# Swap by swap: a minibinder for a universal stress protein

The target is a universal stress protein from Dactylosporangium.

Target sequence: MPVAVVRGRPDPSIGPVVAGVDGSASGDTALGVAFEAARARGRVLVAVRAYPEEGGDETVERAALEESLATWRTKYPDVPVAPQVAAGRPAAVLVDASRTATLLVVGSRGHGGFAGLLLGSVGQQLMHHADCPVIIAH

Starting minibinder: MEVYRLDDDGRLLDADGRPVPDDELARYIARLIREVRDFRAVAAFRRIDDRTTLKAYFRGDEIIVEII

Co-folded model of the target and the binder:
């Protein structure tokens, strides 16, 4: 191992690309960016969909995630994809995923985005807490 | 607020257009500029320590990096 260790958090060069997938238009754009980034880096894409611990149905959420992935898989057949659903708040789930990711990609806003908002609450929490680079897509 | 740019050859330039030494921070900055450029991102962020986050985004046709 090299002795000259990076001060602060090292640039994570070996983890997957992680995408936050929430079914919104900006989330779908983010998913496309994540596919291209994973292809360009030769990495696995981990597509993460968070759902509420109460009232959530893992099977329903996994089906929604697979629906979001379907078209992108045909455009990027060589990108390995690991779909994941996780019970929890989206920001917390994604902050945790960032600890092993080389790159995290999320949409600029979630469901019901408000015109004039540039960065949703998930993006703001990732800006402050993520352990890898974060791309905000529109 | 620090302002940086990437030239056509991929070399990092400071606000005065001077080459930035190729150190670890310069590599983080250059990576963020490439991410914004390649994917037309609204913004890209990289937290580099407990007090410092890099933000890259388009301002007009230029990609700007700020330390926040």
């Amino acid at each position: 191992m090299p002795v000259a260790v990076v001060r602060g958090r090292p640039d994570p060069s070996i983890g997957p690309v992680v995408a936050g997938v929430d079914g919104s238009a900006s989330g779908d754009t983010a998913l496309g960016v994540a596919f291209e980034a994973a292809r360009a880096r030769g990495r696995v894409l981990v597509a993460v969909r968070a759902y509420p611990e109460e009232g959530g149905d893992e099977t329903v959420e996994r089906a929604a995630l697979e629906e979001s992935l379907a078209t992108w898989r045909t455009k990027y057949p060589d990108v390995p994809v690991a779909p994941q659903v996780a019970a929890g708040r989206p920001a917390a789930v994604l902050v945790d995923a960032s600890r092993t990711a080389t790159l995290l990609v999320v949409g600029s806003r979630g469901h019901g985005g408000f015109a004039g908002l540039l960065l949703g609450s998930v993006g703001q929490q990732l800006m402050h807490h993520a352990d890898c680079p974060v791309i905000i897509a529109h | 607020m620090e302002v940086y740019r990437l030239d056509d050859d991929g070399r990092l330039l400071d606000a005065d257009g001077r080459p930035v030494p190729d150190d670890e921070l310069a590599r983080y900055i250059a990576r963020l500029i490439r991410e914004v450029r390649d994917f037309r991102a609204v913004a890209a962020f990289r937290r580099i320590d407990d007090r410092t986050t890099l933000k890259a985004y388009f301002r007009g046709d230029e990609i700007i990096v700020e330390i926040i």

All structures and binding outcomes here are computed predictions, untested by experiment.

## A41P

Does A41P make the binder stick better to the target?

Result: Yes, predicted binding improves greatly. The starting design has no reliable placement on the target, whereas this mutant settles with its loop residue P41 against target I135. Proline restricts the backbone, so it may hold the loop in a shape that suits this surface. The mutant becomes the best design so far, and P41 carries forward.

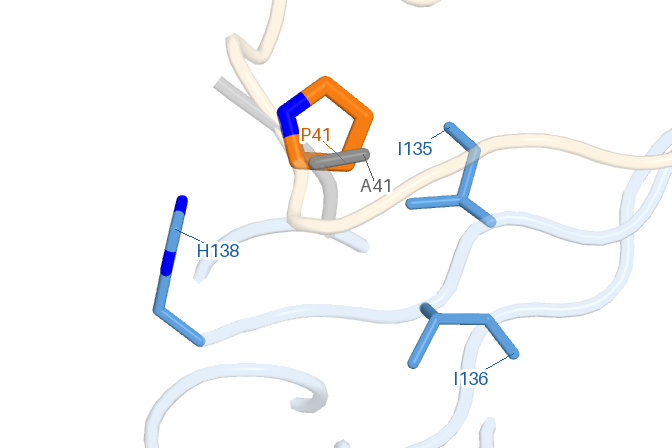
A41P beside target I135, I136 and H138, with the old side chain gray, the new one orange and target residues blue. Only one of the repeated predictions is pictured each time, with dashes for its possible hydrogen bonds; only those that persist from model to model count as bonds in the text.

## D49R

Which way does D49R shift affinity?

Result: Downward; predicted affinity drops. Aspartate and arginine at this strand position both merely graze target A4, V5 and R7, so the contacts do not explain the loss. The binder keeps D49.

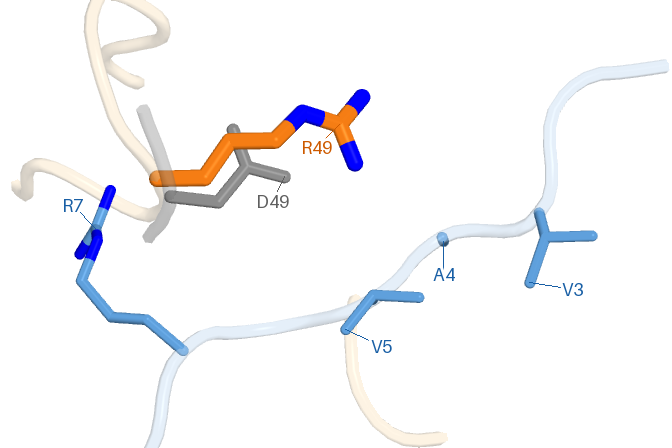
D49R near target A4, V5 and R7.

## R31E

Does R31E weaken or strengthen binding?

Result: It sharply weakens predicted binding. From the binder's helix, R31 forms a salt bridge with target D11, hydrogen bonds to target T102 and rests against target P133, despite the like charge of target R41 nearby. Glutamate makes no lasting contact, plausibly because it is shorter and cannot pair with an aspartate. Binder E35 also loses target L103, and a new hydrogen bond from binder R46 to the backbone of target D131 does not compensate. R31 stays.

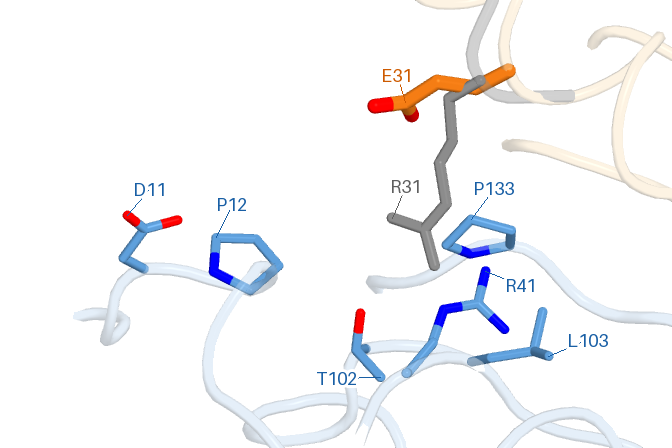
R31E among target D11, R41, T102 and P133.

## I48M

Does I48M improve complementarity at the interface?

Result: No, modelled binding is far worse. The strand residue I48 only brushes target V5, V6 and R7, and methionine holds no stable contact. Losing so little hardly explains so large a drop. I48 stays.

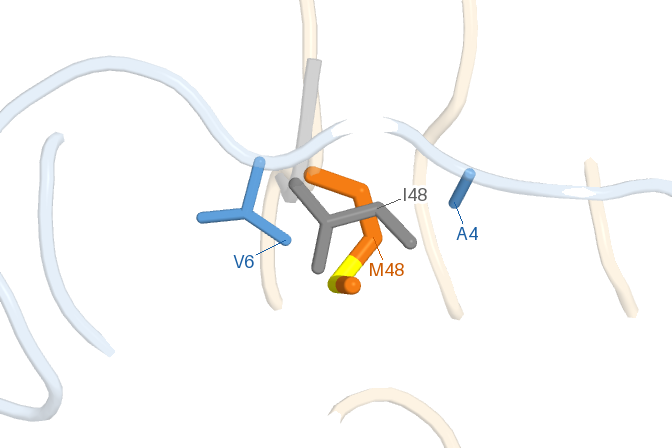
I48M beside target A4 and V6.

## R46K

Does R46K help the binder hold on?

Result: No, predicted binding gets worse. Both side chains reach from the binder's strand to target C132 and P133, and both are positive, so the contacts leave the preference unexplained. Arginine is kept.

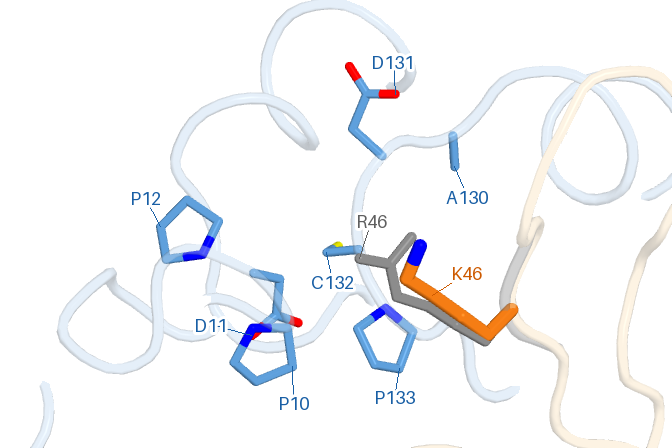
R46K near target D131, C132 and P133.

## E24R

In which direction does E24R move affinity?

Result: Neither; expected affinity is about the same. This helix position lies against target V6 with either charge. Arginine adds a hydrogen bond to the backbone of target G8 without evident benefit, so E24 remains.

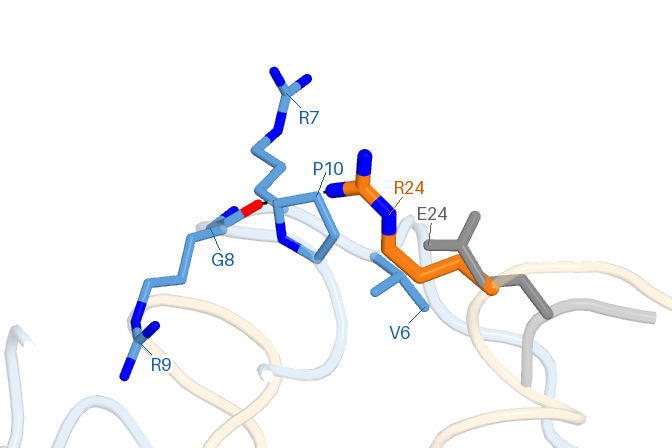
E24R alongside target V6, R7 and G8.

## F39K

Is binding stronger or weaker with F39K?

Result: It is predicted to be much weaker. F39, on the binder's helix, nestles against target V33, E36, A37 and I135. With lysine, the binder has no dependable placement. This largely nonpolar patch probably suits a broad ring better than a flexible, charged chain. F39 stays.

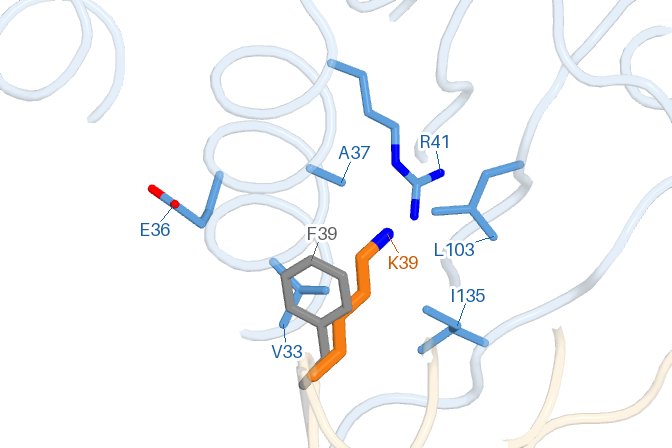
F39K laid onto the earlier design's pose, with target V33, E36, A37 and I135.

## P41V

Does P41V give a better fit to the target?

Result: No, computed binding is far worse. Binder P41 sits against target I135, but the valine mutant cannot be placed reliably. Valine is also nonpolar, yet like alanine it lacks proline's ring, suggesting that loop shape matters more than greasiness. P41 stays.

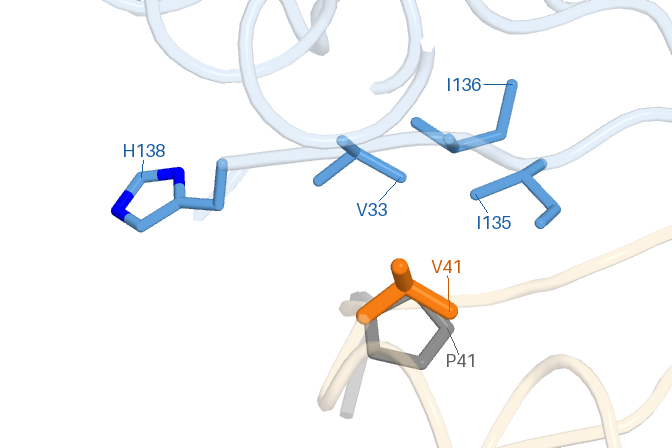
P41V beside target V33, I135, I136 and H138.

## Y28W

Does the binder stick better with Y28W?

Result: No, predicted binding falls steeply. The helix residue Y28 touches target V6, while tryptophan lies against target P12 and P133. Binder R46 gains a hydrogen bond to the backbone of target D131, but binder R31 loses its salt bridge to target D11 and its contact with P133. The wider ring may be crowding R31 out. Y28 stays.

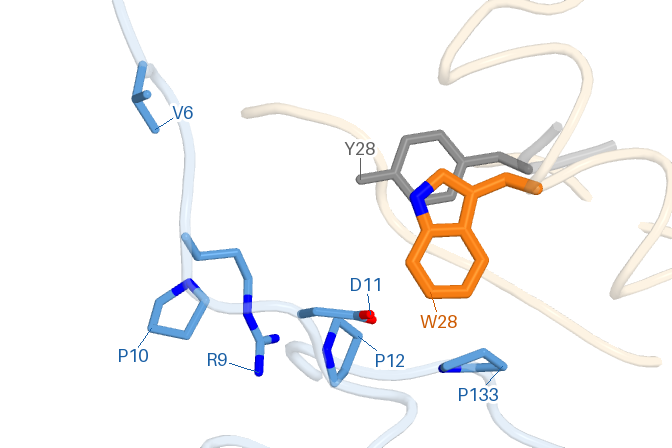
Y28W among target V6, D11, P12 and P133.

## R31Q

Where does R31Q send affinity?

Result: Downward, by a large predicted margin. Glutamine only skims target P133, giving up arginine's salt bridge to target D11 and hydrogen bonds to target T102. Binder E35 again loses target L103. Since neutral and acidic replacements both fare badly, arginine's reach and positive charge probably matter. It is kept.

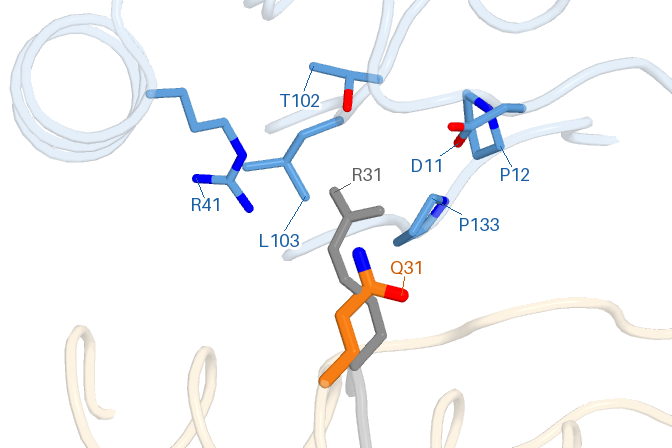
R31Q near target D11, T102, L103 and P133.

## F45R

Does F45R strengthen or weaken binding?

Result: It greatly weakens modelled binding. The strand residue F45 presses against target M127 and I136 while its backbone hydrogen bonds to that of target V134. The mutant finds no convincing placement, probably because a charge is costly to bury among these nonpolar side chains. F45 stays.

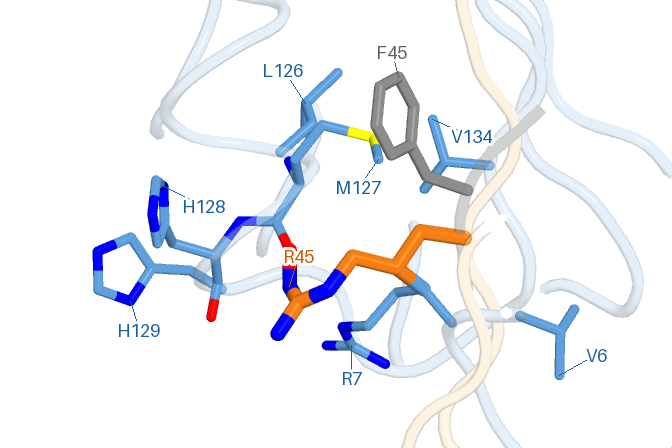
F45R beside target M127, H128 and V134.

## F39P

Does F39P make the two surfaces more complementary?

Result: No, predicted binding is much worse. Proline keeps the contact with target V33 but loses target E36, A37 and I135. It covers less of the patch than phenylalanine and may also distort the binder's helix. The best design so far still carries only A41P.

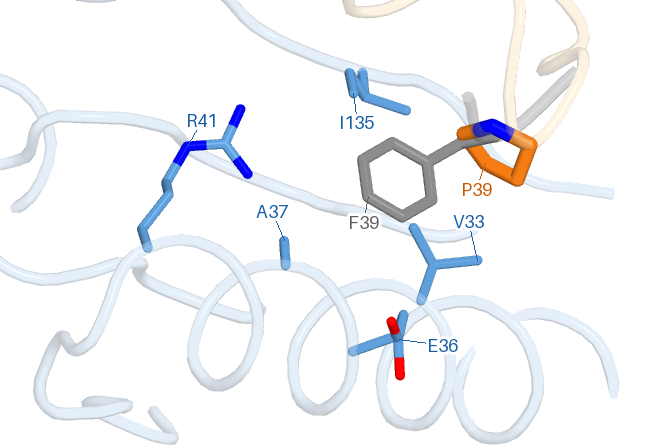
F39P with target V33, E36, A37 and I135.

## R47A

Does R47A give the binder a better grip?

Result: Yes, predicted binding improves. The strand residue R47 forms a salt bridge with target D131, touches target H128 and H129, and hydrogen bonds to the H128 backbone. Alanine keeps only the packing against H128.

The gains appear along the binder's helix: Y28 meets target R9, R34 forms a salt bridge with target D11, and D38 forms one with target R41. Trimming the long side chain may let the whole binder seat better. A41P/R47A becomes the best design so far.

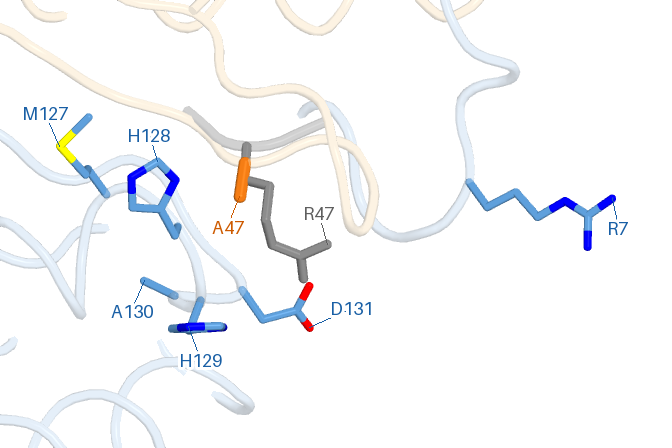
R47A near target H128, H129 and D131.

## R46A

Which way does affinity go with R46A?

Result: Downward; expected affinity drops sharply. In the best design so far, binder R46 now hydrogen bonds to the backbones of target R9 and D131, forms a salt bridge with D131, and lies along target D131, C132 and P133. The alanine mutant has no reliable placement, probably because a methyl group offers neither the reach nor the polar bonds. R46 stays.

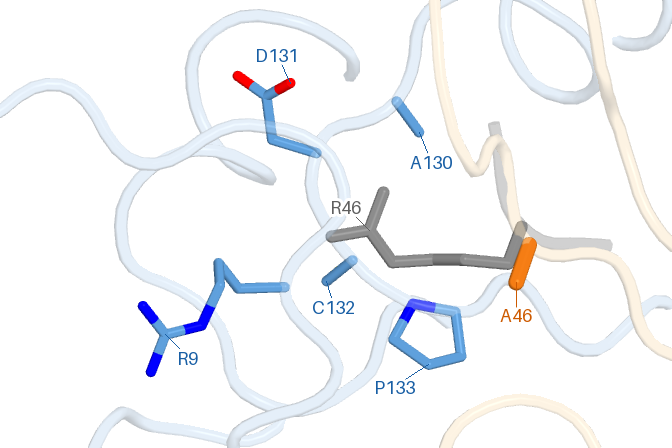
R46A among target R9, D131, C132 and P133.

## R46Y

Does R46Y loosen or tighten binding?

Result: It loosens predicted binding. Tyrosine still rests on target C132 and P133 but loses arginine's salt bridge and hydrogen bonds. Binder Y28 also parts from target R9, and binder R31 from target D11. Bulk seems to replace only part of what arginine does, and R46 is kept.

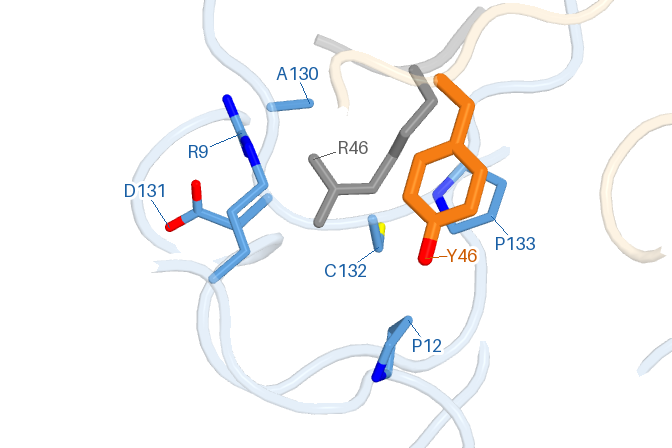
R46Y beside target R9, D131, C132 and P133.

## Y28R

Does Y28R improve the fit at the interface?

Result: No, computed binding is roughly unchanged. Binder Y28 now lies against target R9 and P10, whereas arginine touches target V6 and hydrogen bonds to the backbones of target R7 and R9. Binder E24 gains a hydrogen bond to the backbone of target D11, and binder I48 and D49 engage target R7.

In exchange, the salt bridges of binder R34 and D38 disappear, as does binder F39's contact with target R41. The gains and losses appear to cancel, and Y28 stays.

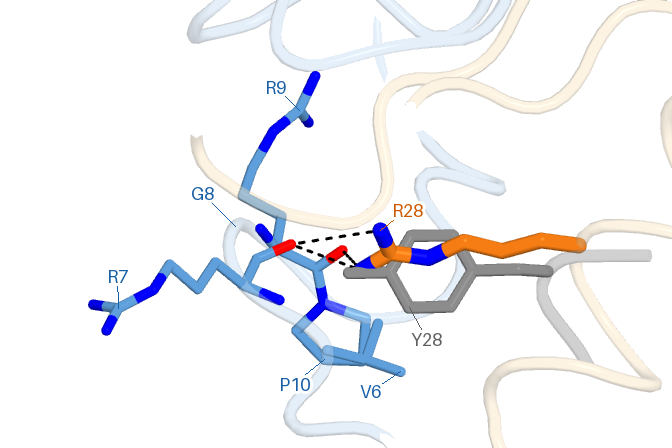
Y28R alongside target V6, R7, R9 and P10.

## What this target wants from a binder

The best design overall is A41P/R47A, with a confidently modelled interface and far better predicted binding than the start.

Final sequence: MEVYRLDDDGRLLDADGRPVPDDELARYIARLIREVRDFRPVAAFRAIDDRTTLKAYFRGDEIIVEII

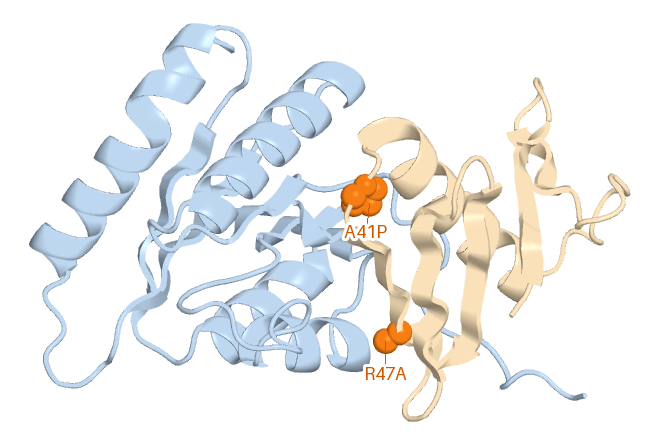
The whole final complex, with the target pale blue, the binder pale orange and the side chains changed by A41P/R47A as orange spheres.

The predictions favor a binder strand that pairs its backbone with target V134 and I136, flanked by nonpolar packing. They prefer phenylalanine at binder position 45 against target M127 and I136, phenylalanine at 39 against target V33, A37 and I135, and proline in the loop at 41. They also favor arginine at binder positions 31 and 46, reaching target D11 and D131 respectively.

Elsewhere on the binder, small alanine is preferred to arginine at 47, while 24 and 28 accept arginine without gain. The predictions argue against putting charge in place of either phenylalanine, proline at 39, or tryptophan at 28. Light contact does not make a position free to change, either: both I48M and D49R lower predicted binding.